Target, an (S)-ureidoglycine aminohydrolase cupin domain-containing protein from leotiomyceta: MPESQPNPTGSDEPSEVPFGKWDSFSWEEFPAWEGTKAIMFRSPDGKRVAGAFRESATATMTYPCDEFSYVTAGWIKAHVHGGETFTLKIGDCVYFTKGQTVDFECSEDYANVSVFLGSEPVTIV

Starting design, a minibinder of 92 residues: GYDSVESVVKAALAIQDAAQEEMGPQFKDSLDLYTAEEILEIAGVEESKVERIREILESGNISQEELNEIYRFARKLRRGVRRHDRELRERQ

In silico complex, binder last:
């Protein structure tokens, strides 16, 4: 089995299923979150995106889509407006839904794997 | 143009901000509390890096590789200030 097979420009073909170690794909600058990203898969219609992310921003985000995240390094502190404040560390998961506004602070080594799901093409990643 | 350290620092930070998607994150930081020189000192960024960024900004055609240099420079500045501010909070 190859160590990794990304599909960042998108295809639903059975022969193009992406897989690999979470940190083995090609990393590129992700200035919007003061970090880098490695897109594993972007669906042909742009509404489903999966990848790995290294982020260091302190920022507020209003979600235009859903996001599932699994923490692979460091920590992230999230304050959901109108709701709870919590900190996630390695092995923890979170699901944010479209419309939620969240204040984030993360460690300098924060990383995750995430899936973004939108009713419109996902442009934030 | 980009004759001062302040103008280079401000331009690099603005370029990083402009990379934000329409519905992307809104950065929260205290950069306005510091002069450009203070930001550089806090982040540990040498004058030679400022000179390199100035050269890129003054060029007529910024390559993707050069744009990535600007992004890394801006990120280092923000991370430095953020680390500094966190340390101040922890001392309170």
């Amino acid at each position: 089995m190859p160590e990794s097979q990304p599909n960042p420009t998108g295809s639903d073909e059975p022969s193009e299923v992406p897989f690999g170690k979470w940190d083995s794909f090609s990393w590129e600058e992700f200035p919007a979150w003061e970090g880098t990203k490695a897109i594993m898969f972007r669906s042909p219609d742009g509404k489903r995106v999966a990848g790995a992310f290294r982020e260091s921003a302190t920022a507020t985000m209003t979600y235009p889509c859903d996001e599932f995240s699994y923490v692979t390094a460091g920590w992230i502190k999230a304050h959901v407006h109108g709701g709870e404040t919590f900190t996630l560390k390695i092995g923890d998961c979170v699901y944010f839904t479209k419309g939620q506004t969240v204040d984030f602070e993360c460690s300098e080594d924060y990383a995750n794997v995430s899936v973004f799901l939108g009713s419109e093409p996902v442009t934030i990643v | 143009g980009y004759d001062s350290v302040e103008s280079v620092v401000k331009a690099a930070l603005a370029i990083q901000d402009a990379a934000q998607e329409e519905m992307g994150p809104q950065f929260k930081d205290s950069l306005d509390l510091y002069t450009a020189e203070e930001i550089l000192e806090i982040a540990g960024v040498e004058e030679s890096k400022v000179e390199r960024i100035r050269e890129i900004l003054e060029s007529g055609n910024i390559s993707q590789e050069e744009l990535n240099e600007i992004y890394r420079f801006a990120r280092k500045l923000r991370r430095g200030v953020r680390r500094h501010d966190r340390e101040l909070r922890e001392r309170q």

The site on the target combined acidic side chains (Glu29, Glu34, Asp103, Glu105 and Glu108), a nonpolar loop stretch (Pro31, Ala32 and Trp33), and exposed backbone at Thr58 and Thr60. The binder faced the glutamates with a row of arginines along helix 4. Its helix 1 and the following loop lay against the nonpolar stretch, and that loop also made backbone hydrogen bonds to the two threonines. All structures and outcomes here came from computational prediction, and none was measured. Each mutant was built on the best design so far, called the parent sequence.

The first mutant, P25V, showed no departure from the parent sequence in predicted affinity. Pro25, in the binder's loop, rested against the target's Trp33, and valine kept that contact while also reaching Met61. Nearby, the binder's Met23 traded the target's Pro64 for Ala32 and Ile124. One small nonpolar residue seemed to serve as well as the other in this setting, and the swap was not kept.

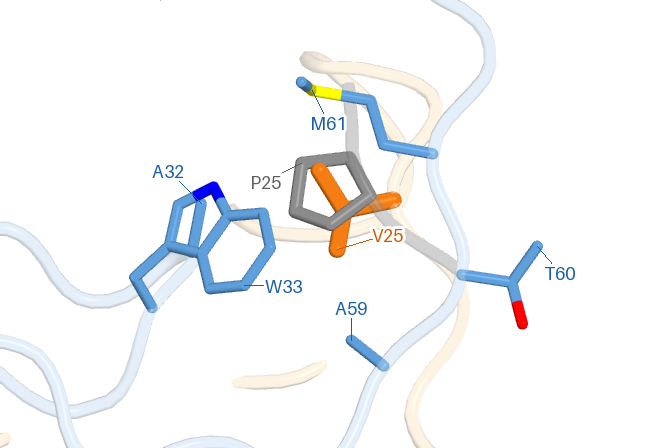
P25V near target Ala32, Trp33 and Met61, with the old side chain in gray, the new one in orange and target residues in blue. Dashes in these pictures mark polar contacts in a single prediction; a bond that most other predictions lack is treated as absent in the text.

Bearing A19Y/Q26H, the binder was predicted to bind less strongly. In the parent sequence, Ala19 of helix 1 sat against the target's Pro31, and Gln26 of the loop paired its backbone with the target's Thr60. The mutant could not be placed reliably, so its contacts were unknown. Tyrosine may have been too large for the space alanine filled, but the effects of the two swaps could not be separated.

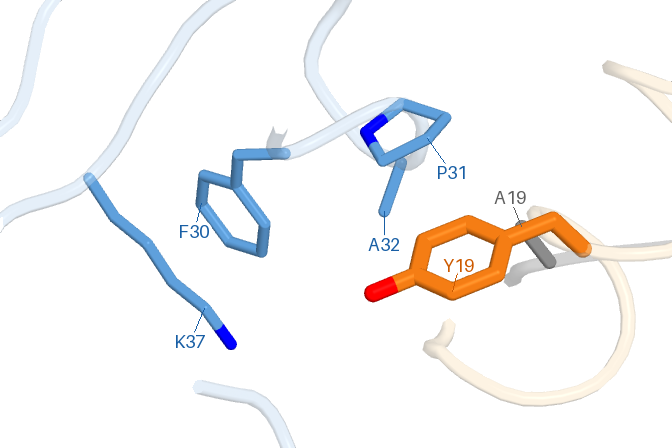
A19Y with target Phe30, Pro31, Ala32 and Lys37.

Modelled binding after R86H remained comparable. Arg86 of helix 4 had formed a salt bridge with the target's Glu108, whereas histidine found no lasting partner. The binder's Arg79 also lost its bridge to that glutamate, and its Arg82 came off the target's Thr58. These losses apparently cost little, perhaps because the binder's Arg83 still paired with Glu108. The parent sequence stayed as it was.

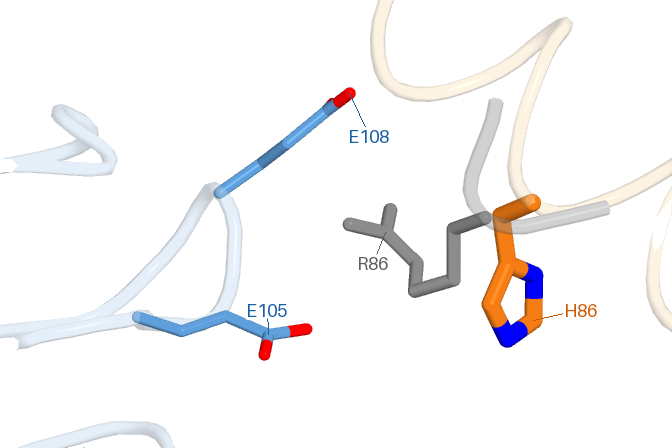
R86H with target Glu105 and Glu108.

Introducing F27V raised predicted binding greatly. Phe27, in the binder's loop, had pressed against the target's Ala32, Glu34 and Ala57, while valine only grazed these residues, along with Thr58 and Ala59. The binder's Arg82 also gave up a hydrogen bond to the backbone of the target's Ser56. Less contact thus went with a better result. One reading is that the aromatic ring crowded a tight spot beside a charged group, and that a smaller side chain let the loop settle. F27V was carried forward.

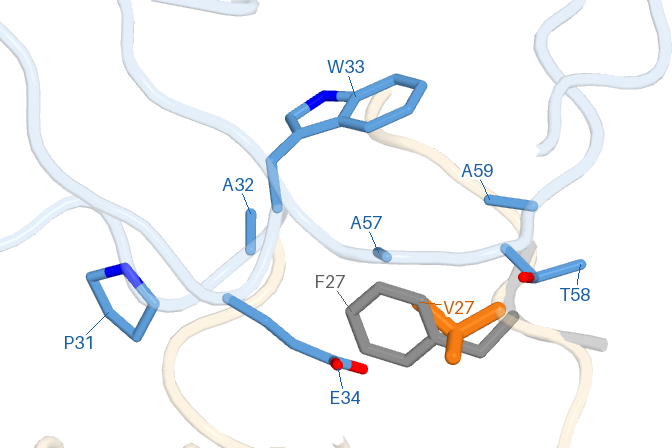
F27V among target Ala32, Glu34, Ala57, Thr58 and Ala59.

The R75H mutant was computed to engage the target far less strongly than the new parent sequence did. From helix 4, Arg75 had made a salt bridge with the target's Glu29, lain along Glu34 and Gly35, and donated a hydrogen bond to the Gly35 backbone. Histidine retained only the contact with Glu34. Being shorter and mostly uncharged, it probably could not span these partners or offset their negative charge.

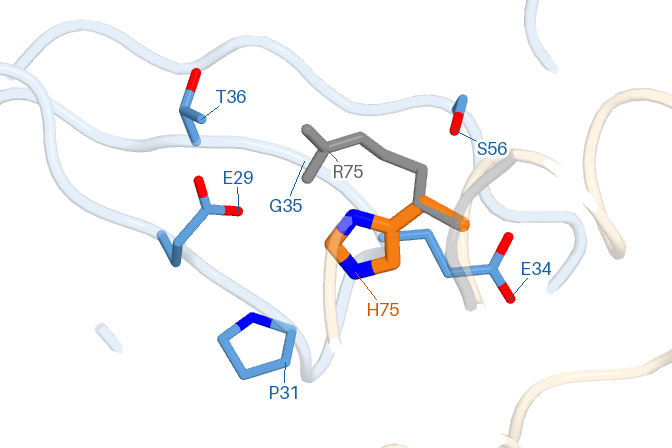
R75H with target Glu29, Glu34 and Gly35.

After R79Y, the binder was expected to hold the target far more loosely. Arg79 of helix 4 had touched the target's Ser56 and Glu108 and hydrogen-bonded to the Glu108 backbone. Tyrosine preserved all of this and added the target's Ser107, so the contacts did not explain the drop. Removing a positive charge from beside an acidic surface was one possible cause.

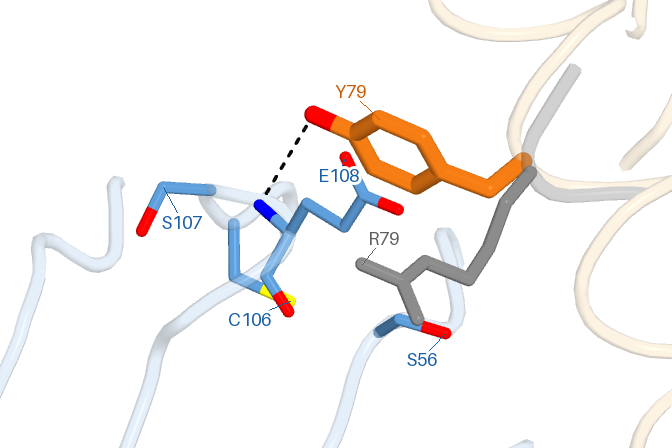
R79Y with target Ser56, Ser107 and Glu108.

For R82Y, predicted affinity showed a steep decline from the parent sequence. Arg82 of helix 4 had tied two parts of the target together, forming a salt bridge with Glu34 while lying over Ala57 and Thr58 and hydrogen-bonding to the latter. No dependable arrangement of the complex emerged with tyrosine. A rigid, neutral ring was presumably a poor substitute for a flexible chain with a charged tip.

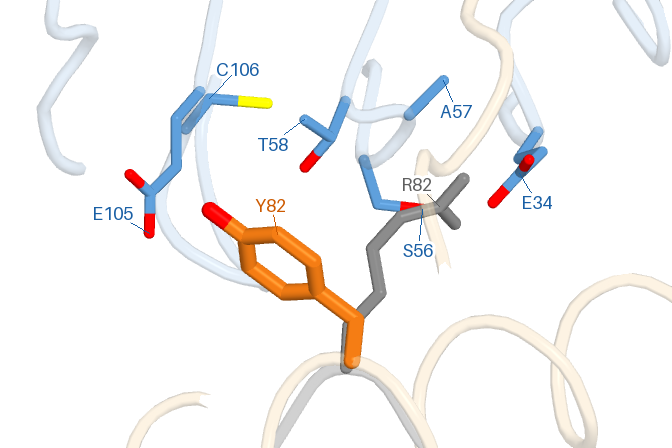
R82Y, laid onto the earlier design's pose, near target Glu34, Ala57 and Thr58.

With A19L/R72N, the binder bound far less strongly in the prediction. The binder's Ala19 had met the target's Pro31, and Arg72 of helix 4 had formed a salt bridge with the target's Glu29. The mutant's position on the target was uncertain. Crowding by leucine, loss of the charge pair, or both could have been responsible. Both mutants that enlarged position 19 had now fared worse, although each carried a second swap.

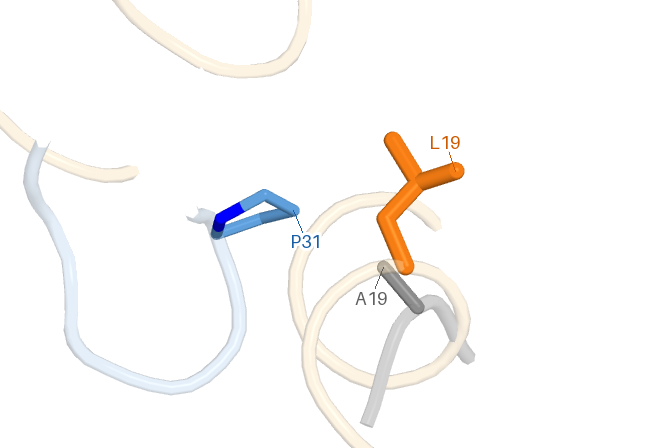
A19L, laid onto the earlier design's pose, beside target Pro31.

Computed binding after G24S deteriorated sharply. Gly24, in the binder's loop, had only brushed the target's Met61 and Ile124, and serine made no consistent contact. So small a change in contact hardly accounted for the result. Glycine can adopt backbone angles that are unfavorable for other residues, and the loop may have needed that freedom to present its next residues to the target.

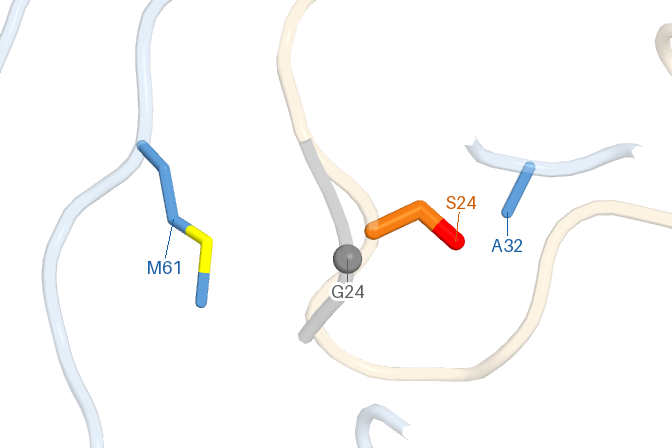
G24S with target Ala32 and Met61.

Introducing R78N lowered predicted binding by a wide margin. Arg78 of helix 4 had lain against the target's Glu34, and asparagine kept that contact and added a hydrogen bond to it. Elsewhere, however, the binder's Lys28 lost both its packing and its backbone pairing with the target's Thr58. The new hydrogen bond may have been outweighed by this disturbance of the loop.

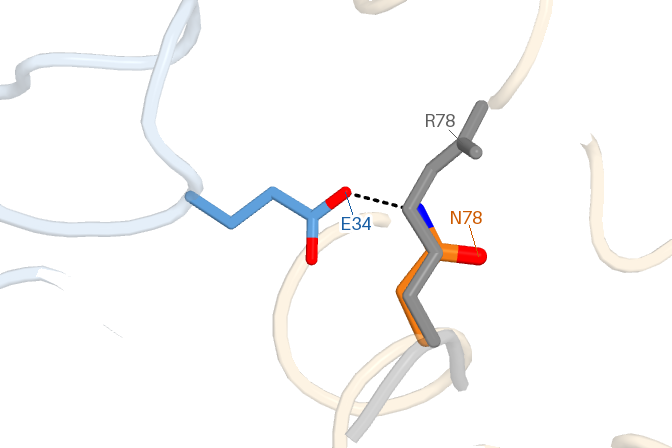
R78N beside target Glu34.

The R82S mutant was modelled as engaging the target much less strongly than the parent sequence did. Serine made only glancing contact with the target's Thr58, giving up arginine's hydrogen bond there, its contact with Ala57 and its salt bridge with Glu34. The binder's Lys28 also stopped resting on Thr58. With both a large and a small neutral residue faring badly, position 82 appeared to need arginine's combination of reach and charge.

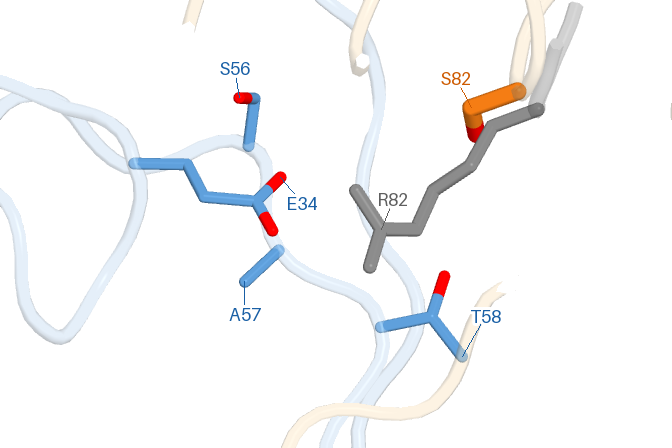
R82S with target Glu34, Ser56, Ala57 and Thr58.

After P25V, now made alongside Val27, the binder was predicted to hold the target more tightly than the parent sequence did. Proline had touched the target's Ala32 and Trp33, and valine touched only Trp33. Meanwhile the binder's Met23 gained the target's Ala32 and Ile124, and its Arg72 settled against the target's Glu29. Met23 had made the same gains when this swap was neutral, so they could not be the whole explanation. The value of valine evidently depended on position 27, perhaps through the shape of the loop. P25V was carried forward.

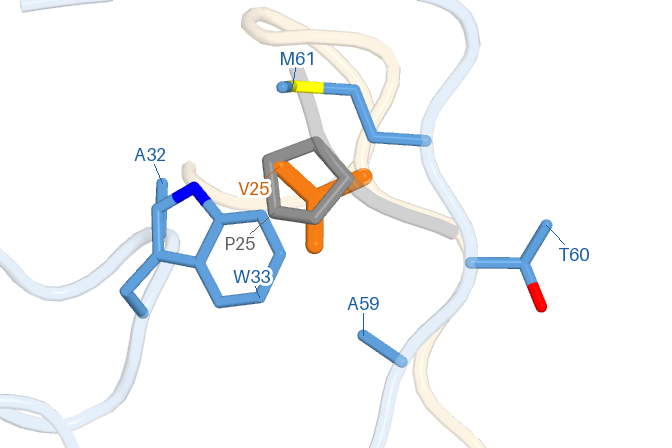
P25V with target Ala32, Trp33, Ala59, Thr60 and Met61.

Q20W brought a large decline in computed affinity. Gln20 of helix 1 had rested on the target's Ala32 and hydrogen-bonded to Glu34. Tryptophan touched both residues but bonded instead to the target's backbone at Pro31 and Ala32. The binder's Tyr71 lost contact with the target's Glu29, while its Arg82 regained the bond to the target's Ser56 backbone. A bulky ring that left Glu34 short of a polar partner was a plausible source of the penalty.

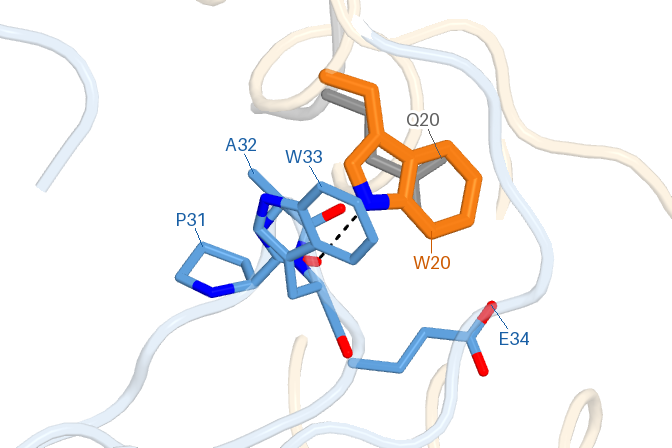
Q20W with target Pro31, Ala32, Trp33 and Glu34.

Bearing Q20H/K28H, the binder was expected to bind more strongly. His20 in helix 1 kept glutamine's contact with the target's Ala32 and its hydrogen bond to Glu34, and also packed against that glutamate. His28 in the loop preserved lysine's packing and backbone pairing with the target's Thr58, adding contact with Ala59 and a hydrogen bond to Thr60. A compact ring able to pack and hydrogen-bond seemed to suit both spots, though neither swap could be credited alone. Both entered the parent sequence.

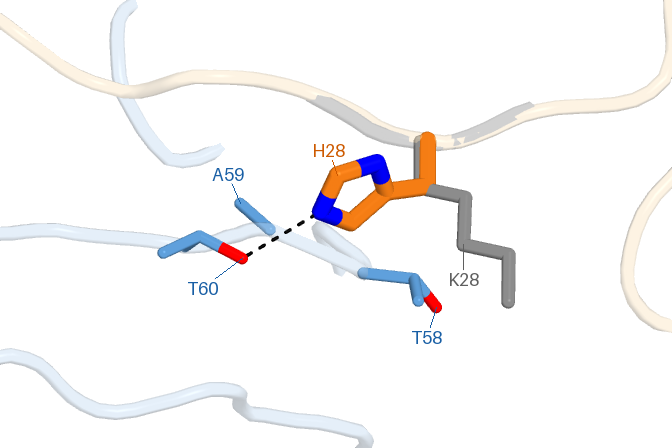
K28H with target Thr58, Ala59 and Thr60.

Predicted binding after V25P/Q26S deteriorated greatly. Back in the binder's loop, proline retained valine's contacts with the target's Ala32 and Trp33 and added Ala59. Serine kept the backbone pairing with the target's Thr60 but lost glutamine's packing against it, while the binder's His28 gained a bond to that backbone. Undoing the earlier gain from valine probably contributed, and the shorter side chain at position 26 may have added to the cost.

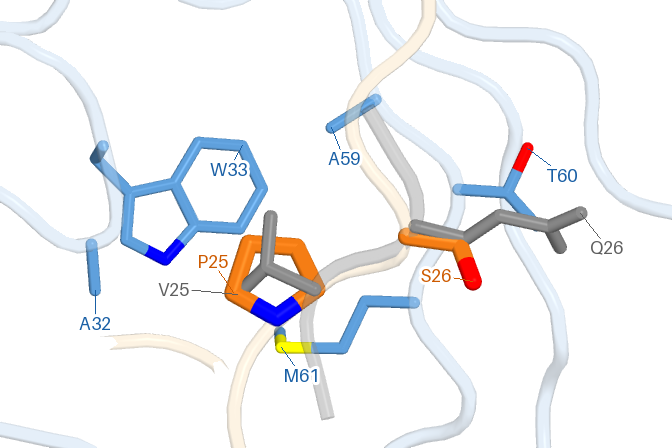
V25P/Q26S with target Ala32, Trp33, Ala59 and Thr60.

Introducing R78Q left modelled binding intact. In this parent sequence, the binder's Arg78 formed a salt bridge with the target's Glu34. Glutamine replaced it with a hydrogen bond and stayed packed there. The binder's Gln16 also reached Glu34, and its His20 bonded to the backbone of the target's Pro31. Charge at position 78 therefore seemed dispensable here. The contrast with asparagine could have reflected glutamine's extra length or the intervening changes to the parent sequence. Arginine was retained.

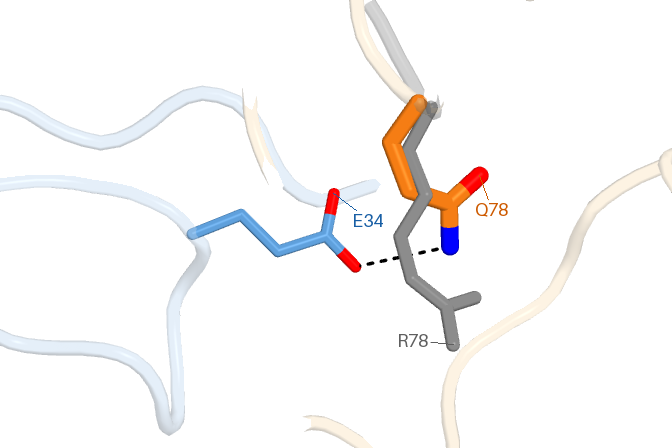
R78Q beside target Glu34.

The Q26N mutant was predicted to engage the target about as strongly as the parent sequence did. Asparagine maintained the loop's backbone pairing and packing with the target's Thr60 and added a hydrogen bond to its backbone. The extra bond brought no clear benefit, possibly because polar groups must give up bonds to water to pair with each other. Gln26 stayed.

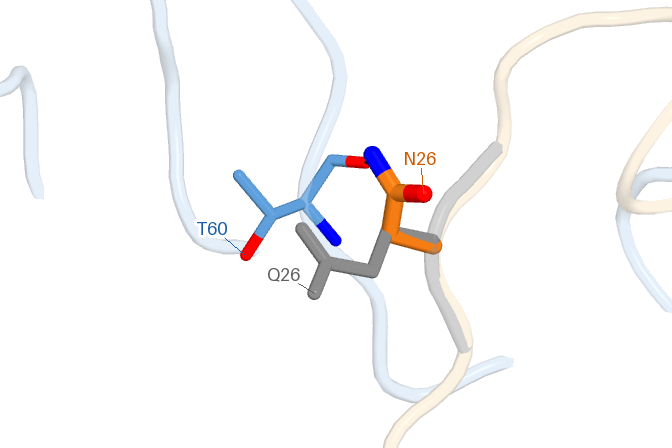
Q26N beside target Thr60.

After H28Q/R82N, the binder was computed to hold the target more loosely. Glutamine in the loop kept the backbone pairing with the target's Thr58 but lost histidine's packing on Thr58 and Ala59 and its hydrogen bond to Thr60. Asparagine in helix 4 merely skimmed the target's Ser56 and Thr58, and the salt bridge to Glu34 was gone, although the binder's Gln16 gained contact there. The result agreed with the other losses of Arg82, but either swap could have contributed.

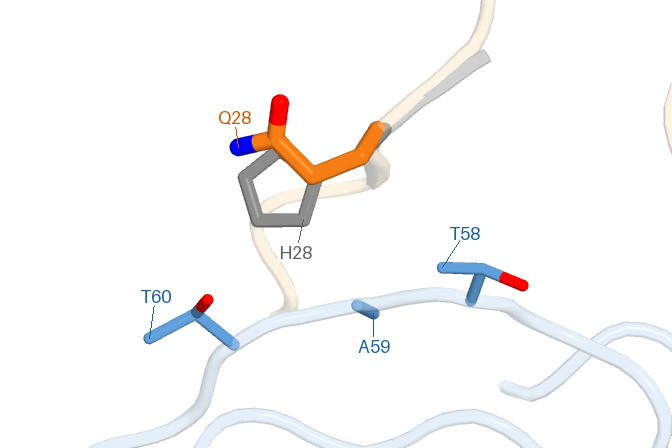
H28Q with target Thr58, Ala59 and Thr60.

The best design overall carried Q20H/P25V/F27V/K28H. Its interface was modelled with confidence, and its predicted binding was far better than that of the starting design.

Final sequence: GYDSVESVVKAALAIQDAAHEEMGVQVHDSLDLYTAEEILEIAGVEESKVERIREILESGNISQEELNEIYRFARKLRRGVRRHDRELRERQ

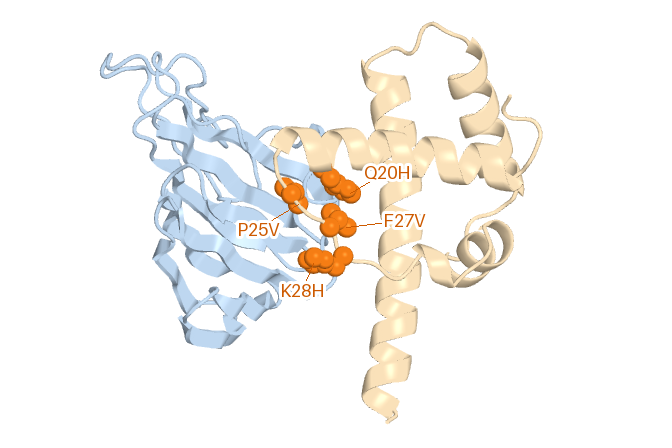
The whole final complex, with the target in pale blue, the binder in pale orange and the side chains that differ from the start as orange spheres.

Against this target, the predictions favored a helix presenting long, positively charged side chains to the acidic surface. The binder's Arg75, Arg79 and Arg82 were the clearest cases, facing the target's Glu29, Glu108 and Glu34 respectively, while Arg72 was changed only alongside another swap. Binder position 78 accepted glutamine, although asparagine fared badly in an earlier parent sequence, and position 86 tolerated histidine.

In the binder's loop, the predictions favored glycine at 24, valine at 27 and, once that was present, valine at 25 against the target's Trp33. Backbone pairing with the target's Thr58 and Thr60 went well with glutamine or asparagine at 26, and histidine at 28 was favored jointly with histidine at 20 in helix 1. They argued against replacing the three key arginines, and against large nonpolar rings at positions 20 and 27 beside the target's Glu34. More tentatively, they favored keeping position 19 small where it met the target's Pro31.